Designing a minibinder against bacterial thioredoxin

How can a small protein grip a surface made largely of loops, where nonpolar side chains lie among backbone groups that need hydrogen-bond partners? This site on bacterial thioredoxin, a small redox protein, poses that problem with a tryptophan, two prolines and a positively charged arginine.

Target sequence: MSTAIGEVNDDNFEREVLQSEEPVLVDFWAEWCAPCRALAPTVEALAMDWAERGRVVKLNVDDSPRTTARYDVRGIPTLILFKDGAEIERLLGAASKTEIVRKVDPYMGRNVN

Starting binder, 63 residues: PSYEELVAELRAKAKKRGSIVWAKADERKGIYQVIIRDSNGNIVVAEAFLSKSDQERFVKNFQ

Folding the sequences together gives this model.
């Protein structure tokens, strides 16, 4: 089991995502979602690759309806990148690791100078 | 349009490019899942829509 991916919900989204000092990629998912399970290995690999540069967290849409509605998530999986309290990028549906990296990596942090 | 009509439309569009559609719905909960694979079996679309209208929009825009 990877320890690189945290879980967030309506109760802690502000603190863990919007107030984070690091970029945060949020994976909107659900237990019943076969497409989400197909994406999960890719998201886990990215979380490991970015461990020092940003965070990857998961948000279960069945448990967090307010945040899901707030960001107008109409389908899952949806990946949304947050930085400095704002949505920067989003990817709808399952995507390749390469596609996710190309859209997200430019915004991830670097090692301490 | 009915769920069955939407899936039939999607399958017809996917067939034009040699792709195969897996679709599943729970209409009581408003959950509509789609996986589309190309002729090699690679997934080119994998998404679950949280309403029938969102699935309908996807199908209409699918080329």
């Amino acid at each position: 089991m990877s320890t690189a991916i945290g879980e967030v919900n309506d109760d802690n989204f502000e603190r863990e995502v919007l107030q984070s000092e690091e970029p945060v990629l949020v994976d909107f998912w659900a237990e019943w979602c076969a497409p989400c399970r197909a994406l999960a290995p890719t998201v886990e690999a990215l979380a490991m690759d970015w461990a020092e540069r940003g965070r990857v967290v998961k948000l279960n849409v069945d448990d967090s309806p307010r945040t899901t509605a707030r960001y107008d998530v109409r389908g899952i999986p949806t990946l949304i990148l947050f930085k400095d309290g704002a949505e920067i990028e989003r990817l709808l549906g399952a995507a390749s690791k390469t596609e996710i990296v190309r859209k997200v990596d430019p915004y991830m942090g670097r090692n301490v100078n | 349009p009915s769920y069955e009509e939407l899936v039939a439309e999607l399958r017809a569009k996917a067939k034009k490019r040699g792709s195969i559609v897996w679709a599943k719905a729970d209409e009581r909960k408003g959950i509509y899942q789609v996986i589309i694979r190309d002729s090699n079996g690679n997934i080119v679309v994998a998404e679950a829509f949280l309403s029938k209208s969102d699935q309908e929009r996807f199908v209409k825009n699918f080329q």

All structures here are computed, and each effect on binding is a judgment drawn from a predicted interface rather than a measurement. Every mutant is made from and compared with the baseline, the best design so far. Substitutions are always in the binder.

1. Q: Gln33, on the binder's second strand, hydrogen-bonds to the backbone of target Trp32 and Ala34 and rests against target Pro35. What does Gln33→His do? A: It is predicted to diminish binding. No reliable pose emerges, but histidine's ring may be unable to reproduce the amide's hydrogen bonds.

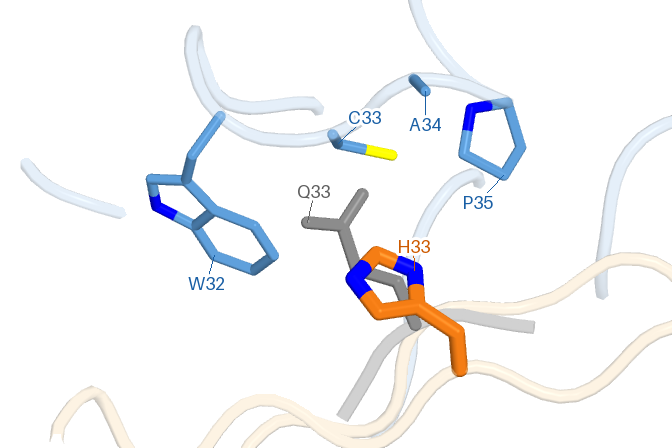
Gln33→His near target Trp32, Ala34 and Pro35, with the old side chain gray, the new one orange and target residues blue. In every panel, a dashed line is a polar contact in that particular model; the discussion ignores those that don't recur across predictions.

2. Q: Binder Ser39 lies in a loop with no consistent target contact. What follows from Ser39→Lys? A: Predicted binding is essentially unchanged, and the baseline stays. Lysine finds no lasting partner either, which probably explains the indifference.

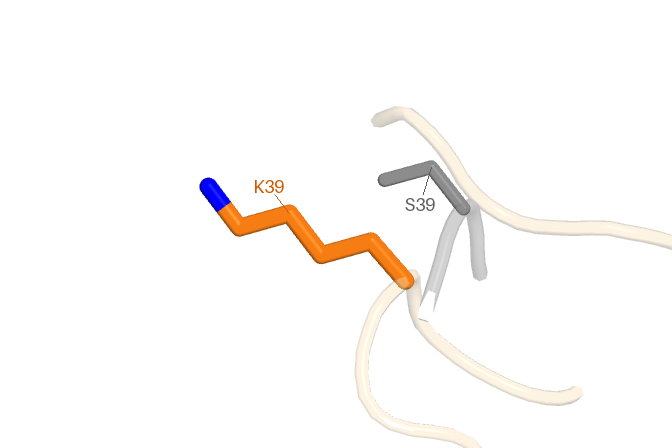
Ser39→Lys, with no target residue near enough to draw.

3. Q: Binder Leu50, in a loop, lies against target Trp32 and Arg74 and shares a backbone hydrogen bond with the latter. How does Leu50→Ala fare? A: It is predicted to destabilize the complex. The mutant's placement is uncertain; a methyl group is probably too short to cover both target side chains.

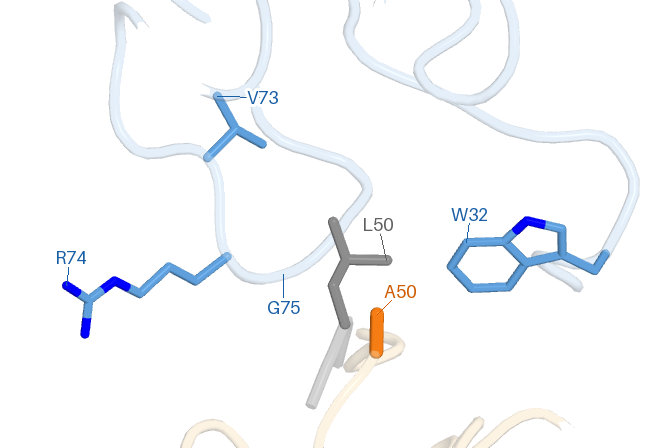
Leu50→Ala beside target Trp32 and Arg74.

4. Q: Ala48, on the binder's third strand, touches target Trp32 and pairs with the backbone of target Ile76. What is the effect of Ala48→Leu? A: The substitution is predicted to diminish binding. No dependable arrangement is found, perhaps because leucine cannot fit where the two backbones meet.

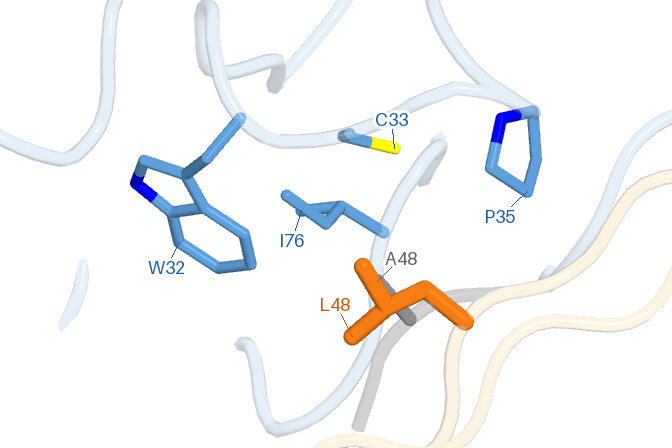
Ala48→Leu near target Trp32, Pro35 and Ile76.

5. Q: On the same strand, binder Ala46 contacts target Pro35 and forms a backbone hydrogen bond with target Ala94. What happens with Ala46→Gly? A: It is predicted to boost binding, and this mutant becomes the baseline. Glycine gives up the proline contact but keeps the hydrogen bond. Removing the methyl may let the strand settle more comfortably against the target.

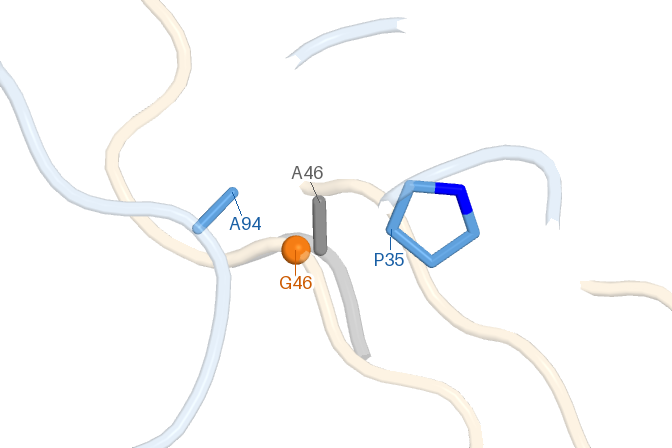
Ala46→Gly with target Pro35 and Ala94.

6. Q: Binder Gln33 bonds to the backbone of target Trp32 and Ala34 and touches target Pro35. What about Gln33→Trp? A: This is predicted to destabilize the complex severely. The binder cannot be placed with confidence, and the bulky indole plausibly both crowds the site and forfeits the amide's bonds.

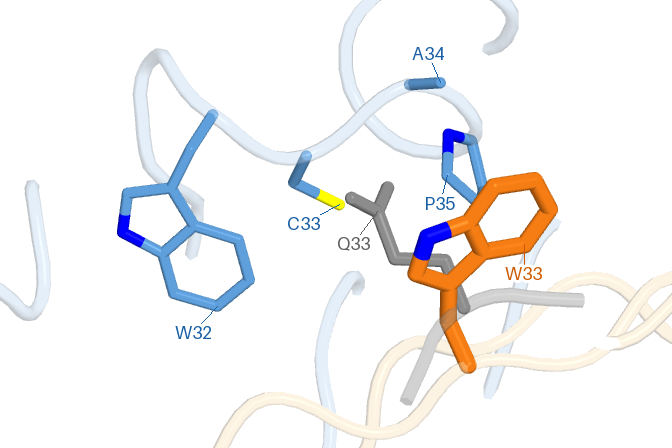
Gln33→Trp near target Trp32, Ala34 and Pro35.

7. Q: Binder Ala48 sits against target Trp32, its backbone bonded to target Ile76. How does Ala48→Ile compare with the baseline? A: It is predicted to diminish binding greatly. There is no trustworthy pose to inspect, but a side chain branching so near the backbone could push the paired chains apart.

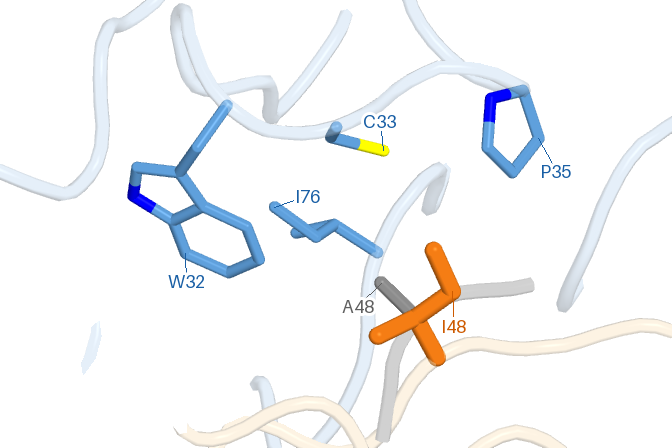
Ala48→Ile near target Trp32, Pro35 and Ile76.

8. Q: Binder Ile20, on the first strand, has no regular target contact, while binder Glu47, on the third, touches target Gly93. What do Ile20→Thr and Glu47→Ile do together? A: The pair is predicted to stabilize the complex, and both are carried forward. Thr20 stays out of contact, whereas Ile47 meets target Gly75, Leu92 and Gly93. Broader nonpolar packing is a plausible cause, though this mutant cannot separate the two substitutions.

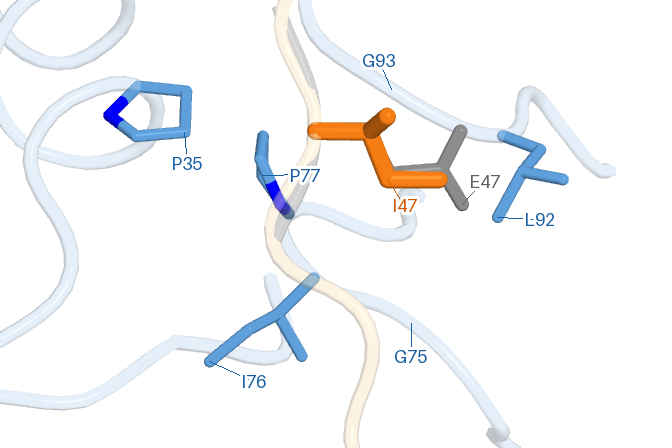
Glu47→Ile among target Gly75, Leu92 and Gly93.

9. Q: Binder Gly46 bonds to the backbone of target Ala94, and binder Ile47 contacts target Gly75, Leu92 and Gly93. What comes of Gly46→Ser with Ile47→Met? A: Together they are predicted to diminish binding sharply. Ser46 keeps the backbone bond, but Met47 loses target Leu92. Binder Gln33 also lets go of target Trp32, and binder Trp22 of target Ala34, although binder Arg57 gains contact with target Arg74. Either substitution might be shifting the binder on the site.

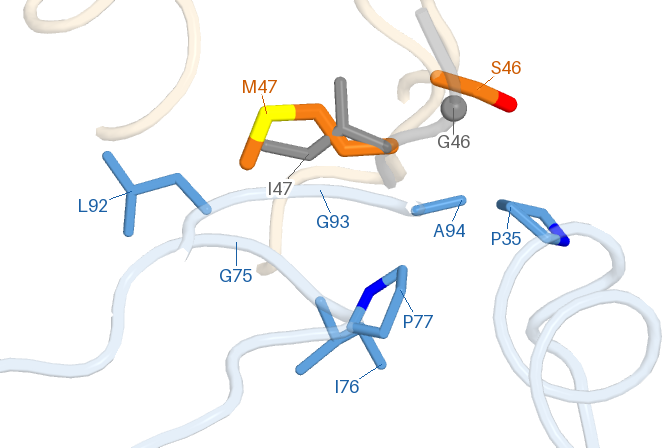
Gly46→Ser and Ile47→Met with target Gly75, Leu92, Gly93 and Ala94.

10. Q: Asp54, in the binder's second helix, lies against target Arg74 and forms a salt bridge with it. What does Asp54→Pro do? A: It is predicted to destabilize the complex. Proline still touches the arginine but cannot pair with its charge. That loss is a likely cause, and proline may also strain the helix.

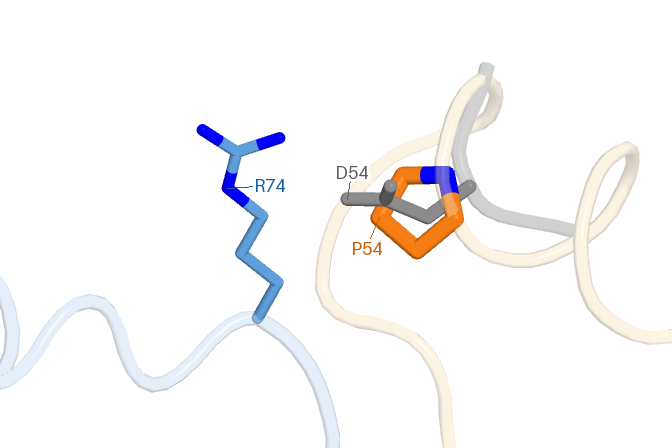
Asp54→Pro beside target Arg74.

11. Q: Binder Ile47 spans target Gly75, Leu92 and Gly93. How does Ile47→Gln fare? A: It is predicted to diminish binding. Glutamine retains only Gly93. Elsewhere, binder Ile43 reaches target Ala38, and binder Gln33 stops leaning on target Trp32. The result suggests that isoleucine's branched, nonpolar shape suits this patch better than a polar chain.

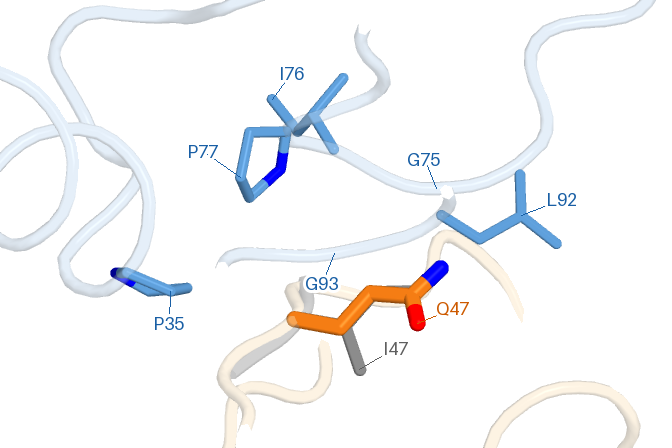
Ile47→Gln among target Gly75, Leu92 and Gly93.

12. Q: Binder Phe49, on the third strand, only grazes target Arg74 and Gly75. What follows from Phe49→Asp? A: Predicted binding stays about level, so the baseline keeps phenylalanine. Asp49 contacts target Trp32, while binder Ile31, Gln33 and Ala48 lose their packing against it. Binder Ile43 picks up target Ala38, Ala94 and Ala95, so gains and losses may cancel.

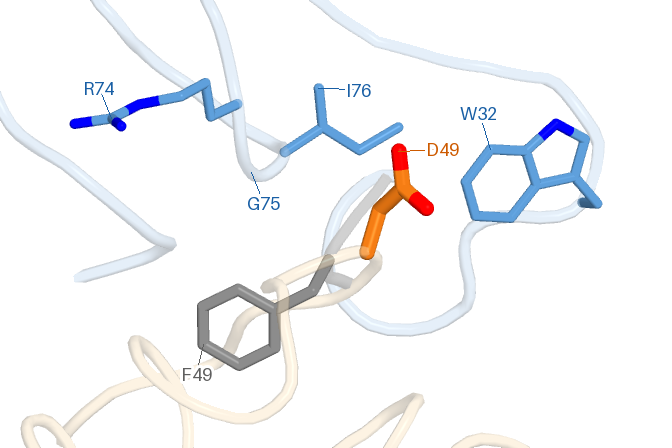
Phe49→Asp near target Trp32, Arg74 and Gly75.

13. Q: Binder Gln33 now rests on target Trp32 and Pro35, besides bonding to the target backbone. What is the effect of Gln33→Val? A: It is predicted to destabilize the complex greatly. Valine keeps only the Pro35 contact, and binder Trp22, Ile35 and Ile47 lose target Ala34, Pro35 and Gly75, respectively. The amide's hydrogen bonds may help hold the surrounding interface in position.

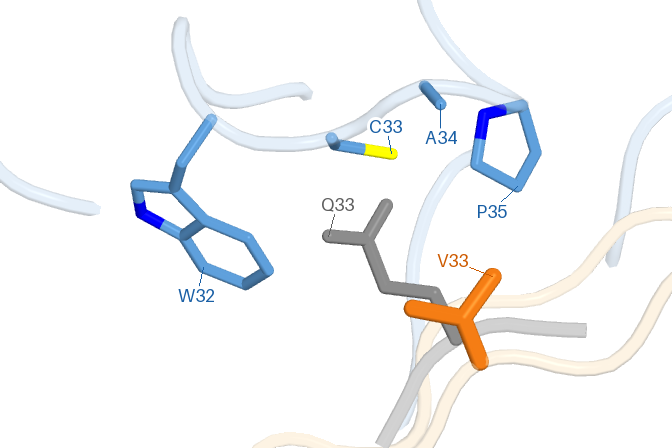
Gln33→Val near target Trp32, Ala34 and Pro35.

14. Q: Binder Ser19 is a loop residue without a persistent target contact. What happens with Ser19→Tyr? A: It is predicted to boost binding and joins the baseline. Tyrosine makes no persistent contact either, so the contacts do not explain the gain.

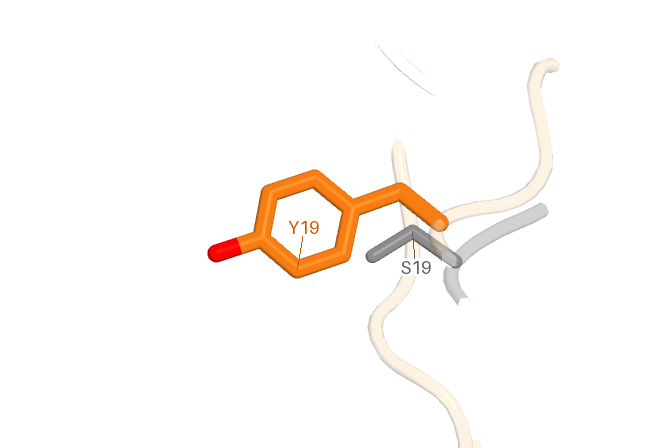
Ser19→Tyr, with no target residue near enough to draw.

15. Q: Binder Phe49 brushes target Arg74 and Gly75, and binder Asp54 forms a salt bridge with that arginine. What do Phe49→Thr and Asp54→Trp do together? A: They are predicted to diminish binding. Thr49 remains marginal, and Trp54 contacts target Leu92 instead of Arg74. Binder Ile43 and Ala48 gain packing, but binder Leu50 loses its packing on target Arg74, and binder Gln33 on target Trp32. The missing salt bridge may matter, though neither substitution is tested alone.

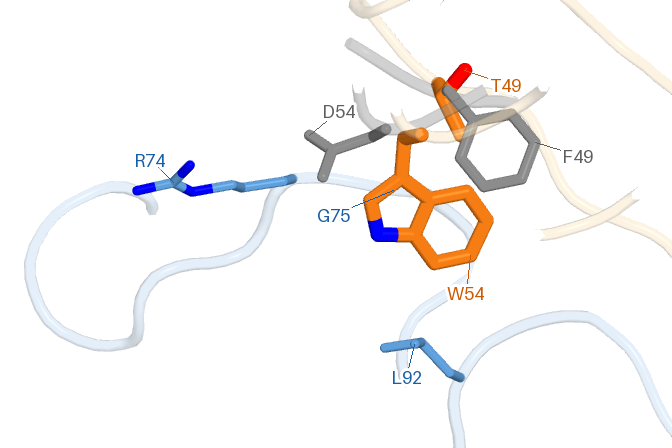
Phe49→Thr and Asp54→Trp with target Arg74, Gly75 and Leu92.

16. Q: Binder Gln33 bonds to the backbone of target Trp32 and Ala34 and nestles against target Trp32 and Pro35. What about Gln33→Ile? A: It is predicted to diminish binding steeply. Isoleucine touches only Pro35, and nonpolar contact apparently cannot replace the hydrogen bonds.

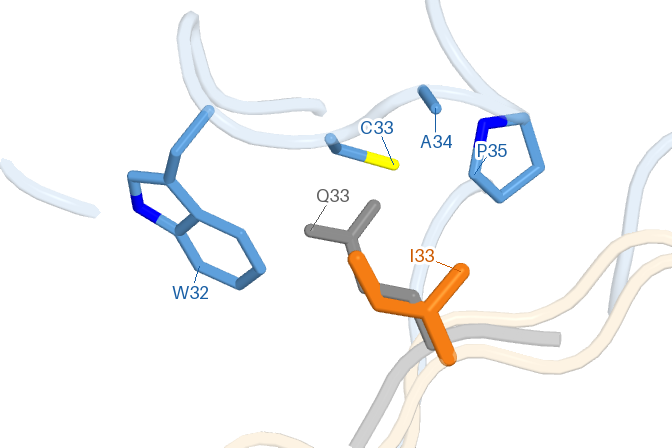
Gln33→Ile near target Trp32, Ala34 and Pro35.

17. Q: Binder Ala48 still touches target Trp32 and pairs with target Ile76. What does Ala48→Ile do in the current baseline? A: Again it is predicted to destabilize the complex severely. No reliable pose appears, suggesting that the intervening substitutions make no extra room here.

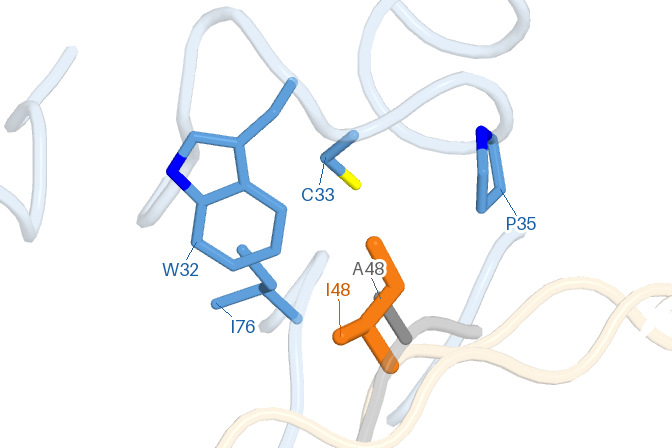
Ala48→Ile with target Trp32, Pro35 and Ile76.

18. Q: Gln55, in the binder's second helix, has no sustained contact with the target. How does Gln55→Phe fare? A: It is predicted to boost binding greatly and is kept. Phenylalanine also lacks sustained contact, leaving the gain unexplained at the interface. Better packing within the binder is one possibility.

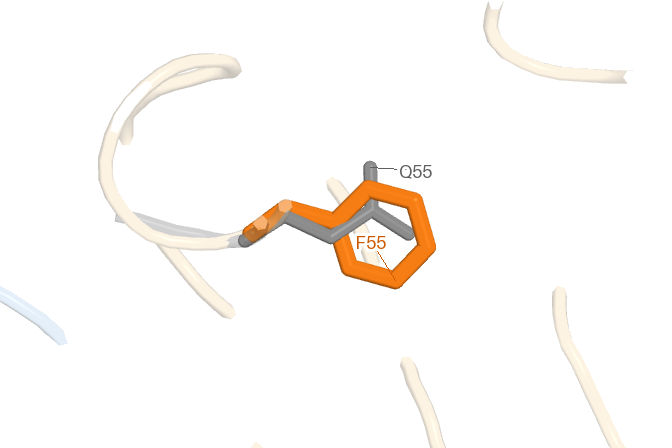
Gln55→Phe, with no target residue near enough to draw.

19. Q: In this baseline, binder Gln33 lies against target Trp32 and bonds to the backbone of target Trp32 and Ala34. What comes of Gln33→Phe? A: It is predicted to destabilize the complex drastically. The ring touches Trp32 but makes no hydrogen bonds. Binder Trp22 loses target Ala34, and binder Ile35 loses target Ala34 and Pro35. As with the other replacements, losing a well-placed amide is the likely cause.

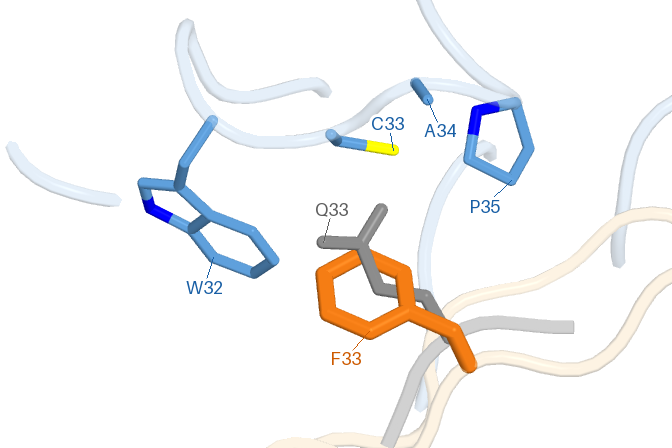
Gln33→Phe near target Trp32, Ala34 and Pro35.

The best design in the series is mutant 18, which carries Ser19→Tyr, Ile20→Thr, Ala46→Gly, Glu47→Ile and Gln55→Phe. It is predicted to bind far better than the start, and its interface is modelled with confidence.

Final sequence: PSYEELVAELRAKAKKRGYTVWAKADERKGIYQVIIRDSNGNIVVGIAFLSKSDFERFVKNFQ

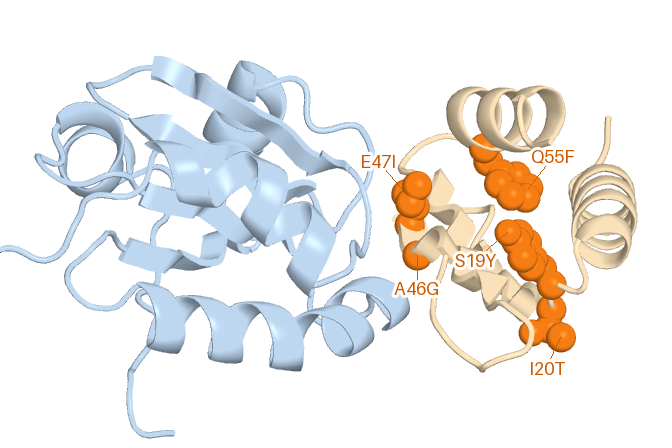
The final complex, with the target pale blue, the binder pale orange and side chains that differ from the start as orange spheres.

What does this target want from a binder? The predictions favor a strand and adjoining loop whose backbone, at binder positions 46, 48 and 50, hydrogen-bonds to target Ala94, Ile76 and Arg74. Side-chain size matters along this stretch: glycine is preferred at 46, branched nonpolar isoleucine at 47, small alanine at 48 and leucine at 50. On the neighboring strand, binder Gln33 supplies an amide for the backbone of target Trp32 and Ala34, while binder Trp22, Ile31 and Ile35 add packing nearby. Binder Asp54 offers a negative charge to target Arg74.

Away from direct contact, the predictions favor tyrosine at binder position 19 and especially phenylalanine at 55, and they tolerate lysine at 39 and aspartate at 49. They disfavor replacing binder Gln33 with a ring or a branched hydrocarbon, enlarging Ala48, trimming Leu50, putting polar glutamine at 47, or giving up the salt bridge at 54.